# Shaping a nanobody interface against a Flavobacteriaceae antitoxin

The target is a TIGR02293 family antitoxin from a Flavobacteriaceae toxin-antitoxin system, possibly a single domain of it: MTAVSPLDFDSFENKGLLRYLNIDIPLRNMYDFIELSRNGIDKKALLHLAKTIDFDVKELSHVLNMSERTIQRYDLNKKLNTEASAKVLQLAKLYAKGENIFGDLSRFKSWMEHPSVALAMKKPKELLDTTFGFQLLNEELVRIEHGIFA

The starting binder is a nanobody of 123 residues: QVQLVETGGGLVQPGGSLRLSCTASGFSIINAFIYWVRQAPGKGLEWLSEIFVLAGYISYADSVKGRFTISRDNAKNTLYLQMNSLQPDDTAVYFCAKDKLNKGSRDPGDLYWGQGTQVTVSS

Here is the predicted structure of the unmutated complex.
Amino acid sequence: MTAVSPLDFDSFENKGLLRYLNIDIPLRNMYDFIELSRNGIDKKALLHLAKTIDFDVKELSHVLNMSERTIQRYDLNKKLNTEASAKVLQLAKLYAKGENIFGDLSRFKSWMEHPSVALAMKKPKELLDTTFGFQLLNEELVRIEHGIFA
Amino acid sequence: QVQLVETGGGLVQPGGSLRLSCTASGFSIINAFIYWVRQAPGKGLEWLSEIFVLAGYISYADSVKGRFTISRDNAKNTLYLQMNSLQPDDTAVYFCAKDKLNKGSRDPGDLYWGQGTQVTVSS
């Protein structure tokens, strides 16, 4: 039983940014994550995430609380505002956690698309329009993860 | 201490049905990644189905989708594989397997295996 090293700061923070957002920036702590949100995530990174997790523009609109037209009109280098950028990062982090728990991304994508008894027969993907929905999904993933090791 | 025991194999005619059982001990099927896998004579492993009960997750290989169905009895700590419309190319040894670390691995060395049960589909 090996304790997690302090230098093993959540594998998402370094590997997940590159995999899900195609961003090659070192993250050392949560303050770097906050700063990335404030500087803004560009549309190119958003589209990379969308392709990776199979989100269309309507689904992105729902998550980001931005109209489809606004998303479509952005050029590739346009920065999302802080709120939308934080949601992009939360979404990437959620999917990275789900991929780790389920063993691959395809399994987790399937879970996100299907009604869940634990979520009152709602699809997990339908809950992504609010911060409370993200929290609920993250708590459900933590419950699943802990039950695996119980 | 972890054990999986498959039962319910046998000889069946083409078009017939069988129900396999996988009884687990030393762990709860609710808390585990569990697979149904088969190996036909002289062939490699074919991953048929997987279940992750805590997540409500079940998946089937395209080759058996619509013909095979997983179910469970939590009180008996037992998974079932209902196999319908069996054909000669379904002839194989059928195993259930549990991921040792519950990480969803499909590396055979990362799994606990049952002894297998023979299914033979022949006229």

The site is mostly helical and draws on two stretches of the target. One carries the aromatic Phe102 and Trp111 alongside the charged Asp104 and Arg107. The other runs from Arg143 into a largely nonpolar patch of Ile144, Gly147, Ile148 and Phe149. All three of the nanobody's binding loops, CDR1, CDR2 and CDR3, reach this surface. Residues are numbered sequentially along each chain, without an antibody numbering scheme.

Every structure and outcome here comes from computation, and none has been measured. Each round makes one mutation in the current lead, the best design so far, and compares the variant with it.

## The residues around target Arg107

Round 1 changes the binder's Gly104 to Tyr in CDR3, and computed binding drops sharply. The glycine's backbone makes a hydrogen bond to target Arg107, whereas the tyrosine variant cannot be placed reliably on the target. Glycine fits tight spaces and adopts backbone angles that other residues resist, and either property could matter here.

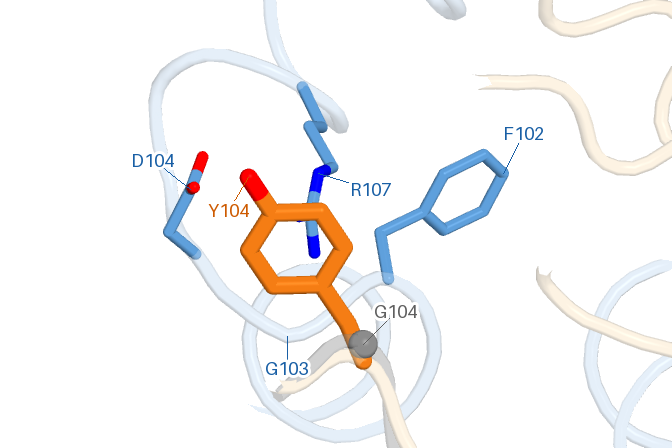
Gly104 to Tyr, overlaid on the earlier design's pose, with the old residue in gray, the new one in orange and target Phe102, Gly103, Asp104 and Arg107 in blue. Here and below, any dashes link polar atoms that lie close in one sampled model; the text counts only contacts that most of the models share.

In round 2, Tyr57 to Ile in CDR2 is strongly disfavored by the calculation. The tyrosine rests against target Phe102 and Arg107, and with isoleucine the model finds no convincing complex. An aromatic ring can pair with both another ring and arginine's flat, charged tip, a role that a short, branched side chain probably cannot fill.

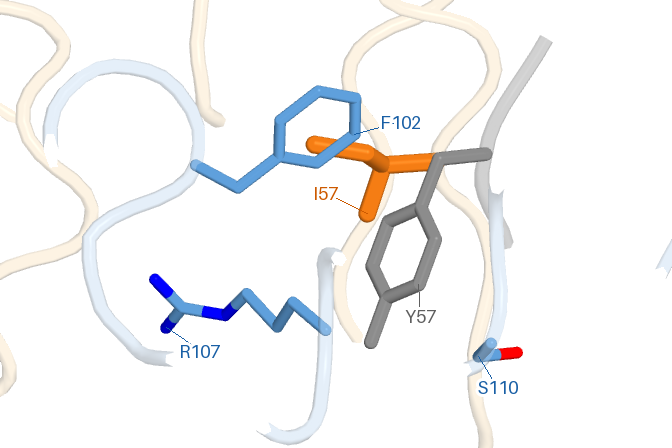
Tyr57 to Ile, overlaid on the earlier pose beside target Phe102, Arg107 and Ser110.

Round 3 takes Tyr35 to Leu in CDR1, and computed binding falls a long way. Tyr35 only grazes target Arg107, yet its replacement leaves the binding pose uncertain. So light a contact does not explain the loss, though the tyrosine may support neighboring binder side chains.

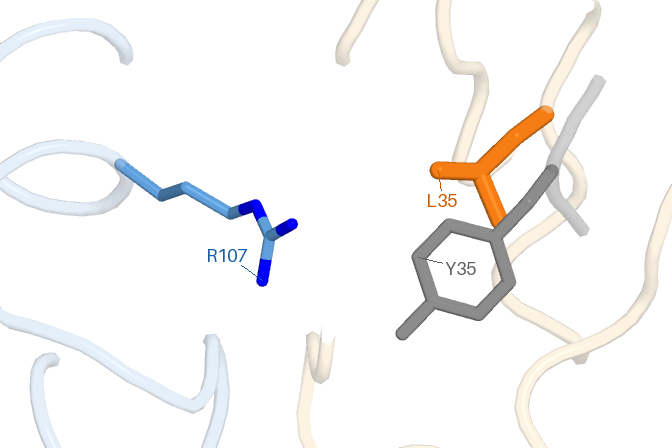
Tyr35 to Leu, shown with target Arg107.

Round 4 changes Phe33 to Trp, also in CDR1. Computed binding goes up, and this variant replaces the starting design as the current lead. Tryptophan lies against target Phe102 and Arg107 just as phenylalanine does, but its larger, more electron-rich ring may make a better partner for the arginine's positive charge. Nearby, binder Glu50 stops packing against Arg107 while keeping its salt bridge, and binder Phe52 loses contact with Phe102.

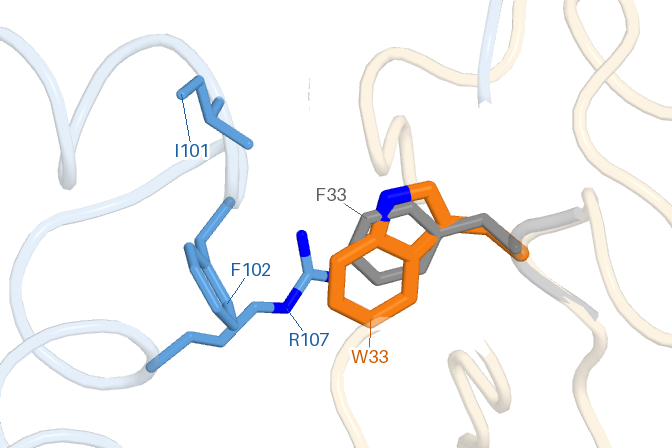
Phe33 to Trp beside target Ile101, Phe102 and Arg107.

## CDR2 across the two stretches of the site

Round 5 tries Tyr57 to Trp, which the calculation heavily disfavors. Tyrosine's packing against target Phe102 and Arg107 gives way to a complex that cannot be modelled with confidence. Binder positions 33 and 57 touch the same target residues, but evidently differ in the ring shape they accommodate.

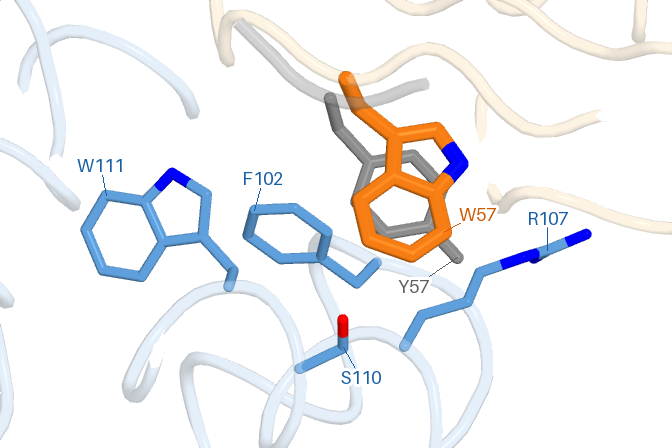
Tyr57 to Trp with target Phe102, Arg107, Ser110 and Trp111.

With Leu54 to Tyr in round 6, computed binding goes down steeply. In the current lead, this leucine sits against target Ile144 and Gly147 while its backbone hydrogen bonds to Arg143. The tyrosine variant has no dependable pose. A long, rigid ring may be too much to fit while the backbone stays close to the target helix.

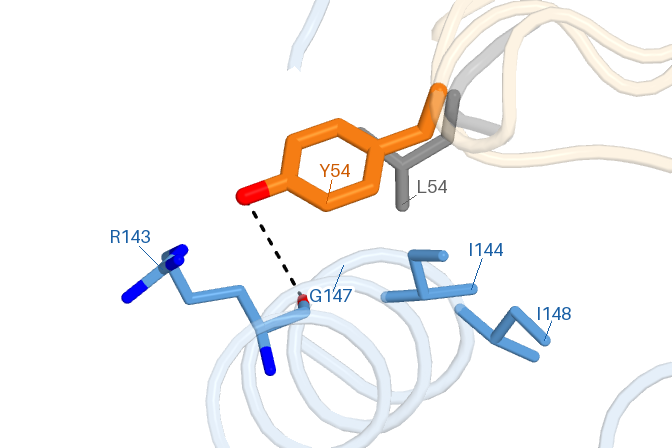
Leu54 to Tyr next to target Arg143, Ile144, Gly147 and Ile148.

Round 7 mutates the neighboring Ala55 to Trp, and the calculation rates it far below the current lead. Alanine nestles against target Phe102 and Ile144, with a hydrogen bond from its backbone to Trp111. No clear binding arrangement emerges with tryptophan. The likely cause is crowding, since a methyl group already reaches both stretches of the site.

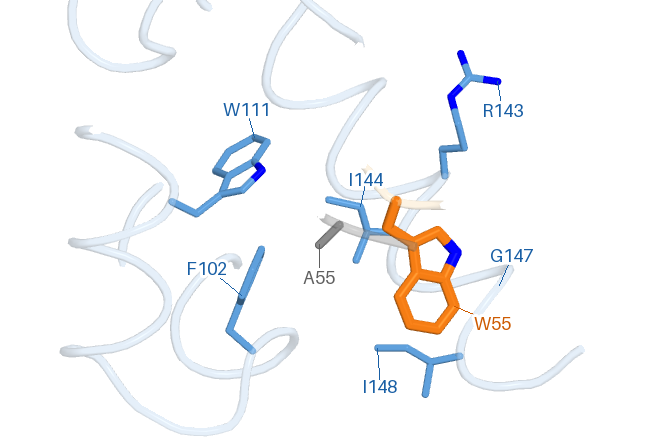
Ala55 to Trp among target Phe102, Trp111, Arg143 and Ile144.

Round 8, Tyr57 to Asp, brings a large fall in computed binding. The ring that meets target Phe102 and Arg107 is gone, and the model cannot settle on a pose. A negative charge might seem a natural match for arginine, but aspartate is short, costly to remove from water and offers little surface to a phenylalanine.

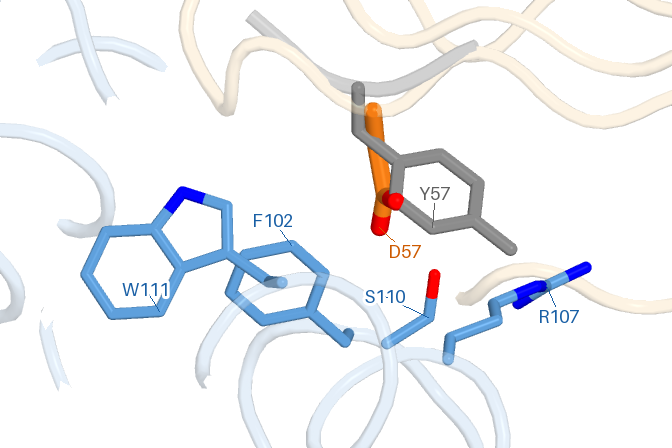
Tyr57 to Asp, overlaid on the earlier pose near target Phe102, Arg107, Ser110 and Trp111.

In round 9, Glu50 to Trp is strongly disfavored by the calculation. Glutamate forms a salt bridge with target Arg107, and the tryptophan variant yields no trustworthy complex. The mutation removes a complementary charge and adds bulk at once, so either could be responsible. The current lead still carries only Phe33 to Trp.

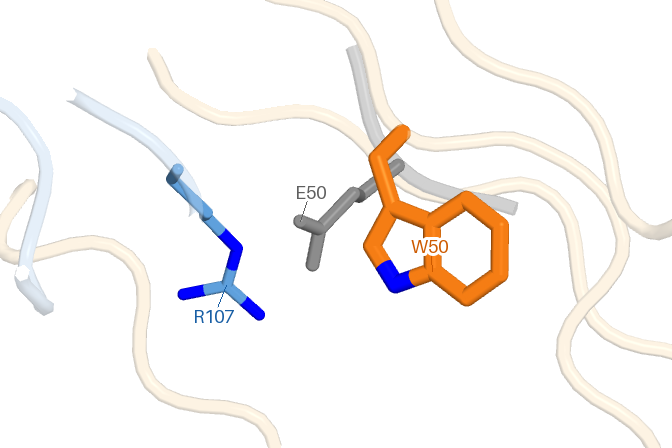
Glu50 to Trp, shown with target Arg107.

## CDR2 and CDR3, from target Ile148 to Arg107

Round 10 changes Leu54 to Val. The calculation favors it, and Val54 joins Trp33 in the current lead. Valine preserves the backbone hydrogen bond to target Arg143 and the packing against Ile144 and Gly147. Elsewhere, binder Ile30 comes to rest on target Phe149, while binder Phe52 and Asn102 lose contact with Ile148. Taken with the tyrosine result, this suggests that a compact nonpolar side chain sits more comfortably against the helix.

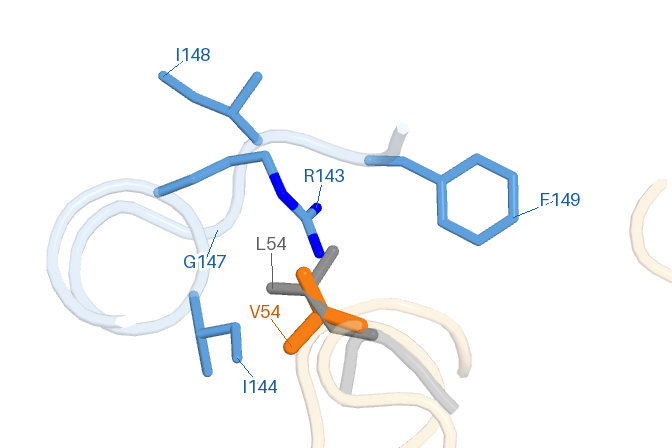
Leu54 to Val beside target Arg143, Ile144, Gly147 and Phe149.

Round 11 takes binder Gly104 to Glu, and computed binding plunges. Glycine's backbone bond to target Arg107 is not traded for any discernible salt bridge, as the variant has no reliable pose. With both an aromatic and an acidic replacement faring badly, the loop probably depends on glycine's small size or flexibility.

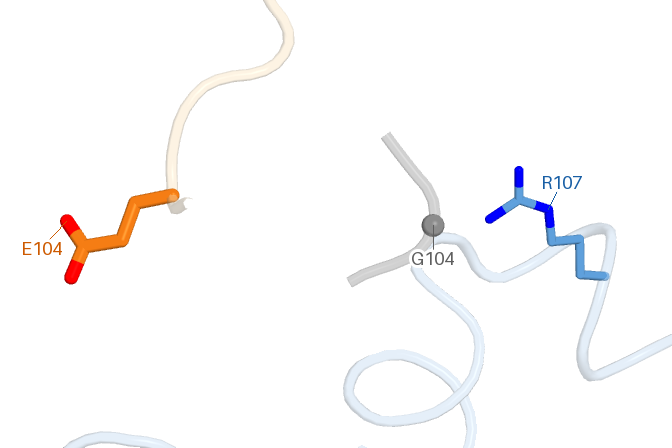
Gly104 to Glu, overlaid on the earlier pose with target Arg107.

Round 12 mutates Phe52 to Leu in CDR2, and computed binding rises, so the current lead now carries Trp33, Leu52 and Val54. Where phenylalanine touches target Ile144, leucine touches Ile148. Binder Asn102 regains its packing against Ile148 and adds a hydrogen bond to that residue's backbone. In exchange, binder Ile30 leaves Phe149 and Val54 leaves Gly147. The smaller side chain may let CDR3 settle closer to this end of the helix, which would mean that part of the benefit arises in another loop.

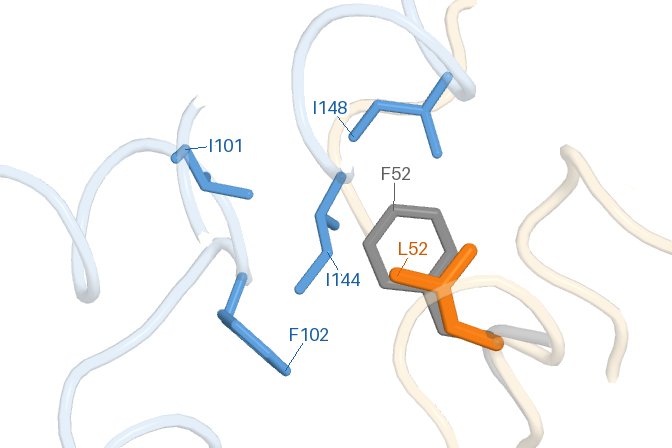
Phe52 to Leu with target Ile101, Phe102, Ile144 and Ile148.

## The Phe102 and Arg107 patch, and along CDR3

In round 13, Trp33 to Tyr sends computed binding far down. Tryptophan covers target Phe102 and Arg107, while tyrosine leaves the model unsure where the binder sits. Ring size alone cannot account for this, because phenylalanine supports a pose in the starting design. Tyrosine's hydroxyl may land somewhere that has no room or no polar partner for it.

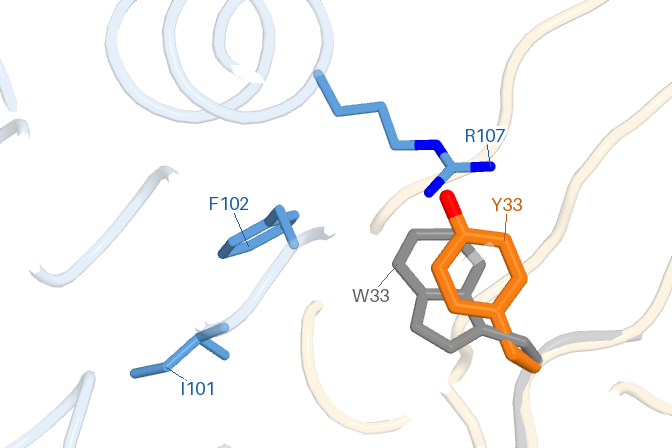
Trp33 to Tyr, overlaid on the earlier pose near target Ile101, Phe102 and Arg107.

Round 14 shortens Glu50 to Asp, a change the calculation disfavors. The salt bridge to target Arg107 survives, but binder Leu52 and Asn102 both come away from target Ile148, and the asparagine's hydrogen bond goes too. Reaching the arginine with a side chain one carbon shorter may shift the binder at the expense of the other side of the site.

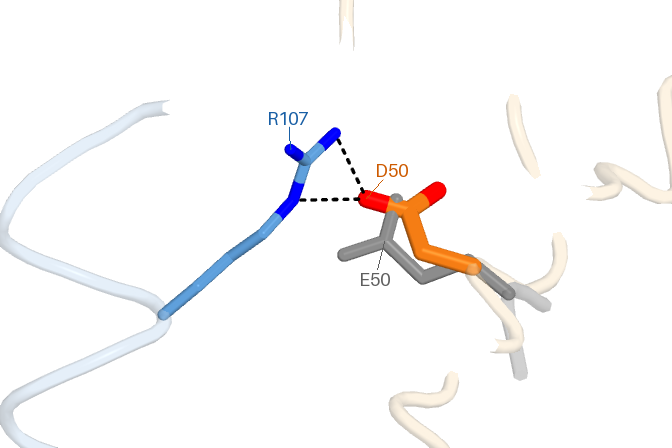
Glu50 to Asp beside target Arg107.

Round 15 changes Gly109 to Asp in CDR3, and computed binding stays about level. Neither residue makes a lasting contact with the target, which fits the lack of effect and sets this glycine apart from Gly104. The mutation is not carried forward.

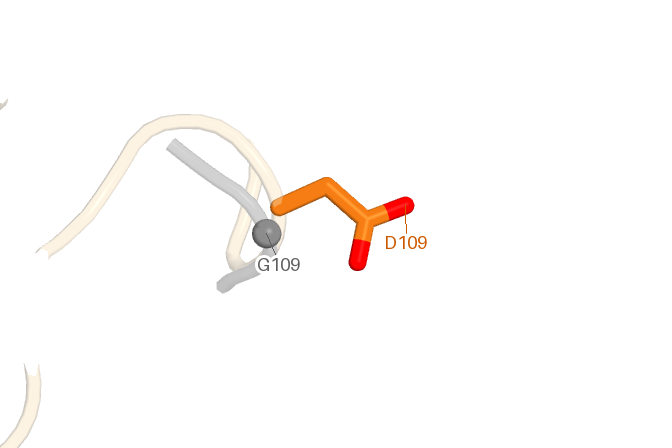
Gly109 to Asp, with no target residue close enough to be drawn.

Round 16 returns Trp33 to Phe, and computed binding goes down. Phenylalanine still meets target Phe102 and Arg107, and binder Glu50 resumes packing against the arginine. This mirrors round 4, so the predicted preference for tryptophan holds with Leu52 and Val54 in place.

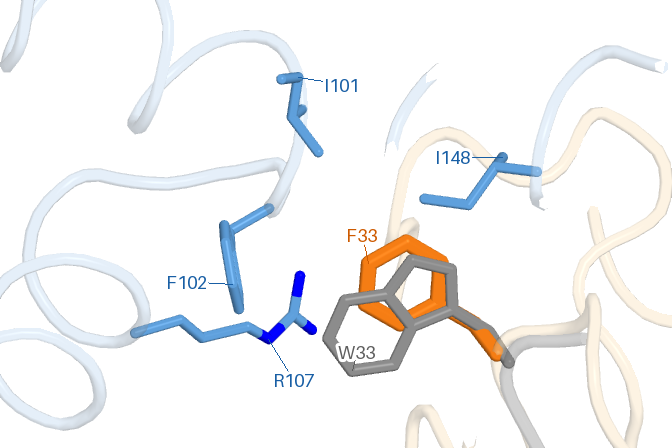
Trp33 to Phe with target Ile101, Phe102, Arg107 and Ile148.

In round 17, Tyr57 to Met is disfavored by a wide margin in the calculation. Methionine reaches the same target residues as tyrosine, Phe102 and Arg107, so the contacts alone do not explain the drop. Alongside the isoleucine, tryptophan and aspartate results, it suggests a need for a flat ring of tyrosine's size, perhaps with its hydroxyl as well.

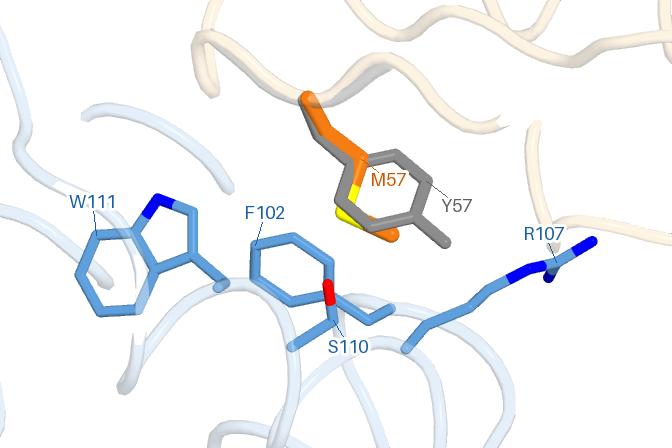
Tyr57 to Met near target Phe102, Arg107, Ser110 and Trp111.

Round 18 takes binder Asn102 to Met in CDR3, and computed binding declines. Methionine still leans on target Ile148 but loses the hydrogen bond to its backbone. Asparagine's amide can satisfy an exposed backbone group in a way that methionine cannot, which plausibly accounts for the difference. Asn102 stays.

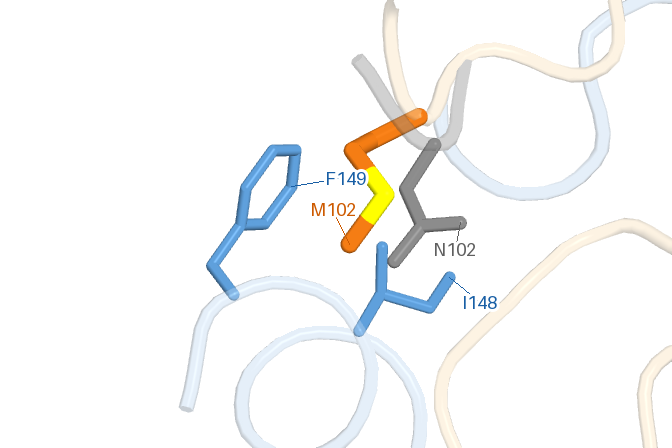
Asn102 to Met beside target Ile148 and Phe149.

## The whole interface

The best design overall is the lead from round 12, which combines Phe33 to Trp, Phe52 to Leu and Leu54 to Val. Its computed binding is far better than that of the starting nanobody, and its interface is predicted with confidence.

Its sequence is: QVQLVETGGGLVQPGGSLRLSCTASGFSIINAWIYWVRQAPGKGLEWLSEILVVAGYISYADSVKGRFTISRDNAKNTLYLQMNSLQPDDTAVYFCAKDKLNKGSRDPGDLYWGQGTQVTVSS

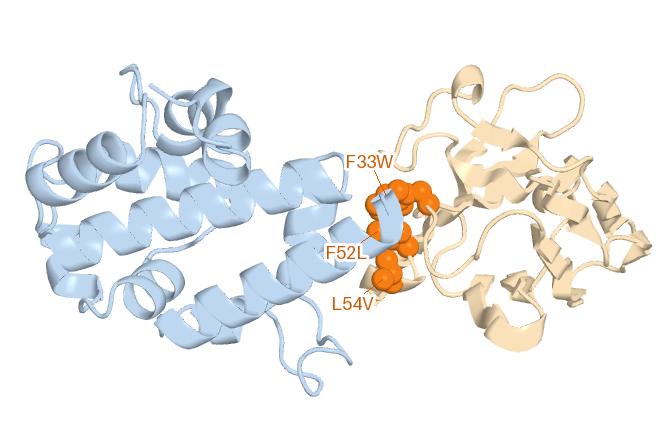
The whole final complex, with the target in pale blue, the binder in pale orange and the side chains that differ from the start as orange spheres.

The predictions favor a binder that surrounds target Phe102 and Arg107 with specific partners. Position 33 does best with tryptophan, ahead of phenylalanine and far ahead of tyrosine, while position 57 prefers tyrosine to every replacement tried. Glu50 supplies a negative charge at a suitable reach, and Gly104 offers its backbone to the same arginine. Binder Arg106 forms a salt bridge with target Asp104, although it also lies near the like-charged Arg107 and its contribution is untested.

Along target Arg143 to Phe149, the predictions favor modestly sized nonpolar side chains: Leu52 against Ile148, Val54 against Ile144, and Ala55 between Ile144 and Phe102. Hydrogen bonds accompany this packing, from the backbones of Val54 and Ala55 to target Arg143 and Trp111 respectively, and from binder Asn102 to the backbone of Ile148. Binder Asn31 and Lys103 complete the modelled patch by touching target Gly147 and Phe149.

The calculations argue against bulky rings at binder positions 50, 54 and 55, against replacing Gly104 or shortening Glu50, and against trading Tyr35 for leucine or Asn102 for methionine. What this target is predicted to want is well-matched aromatic rings and an acid around Arg107, with compact side chains and close backbone hydrogen bonds along the neighboring helix.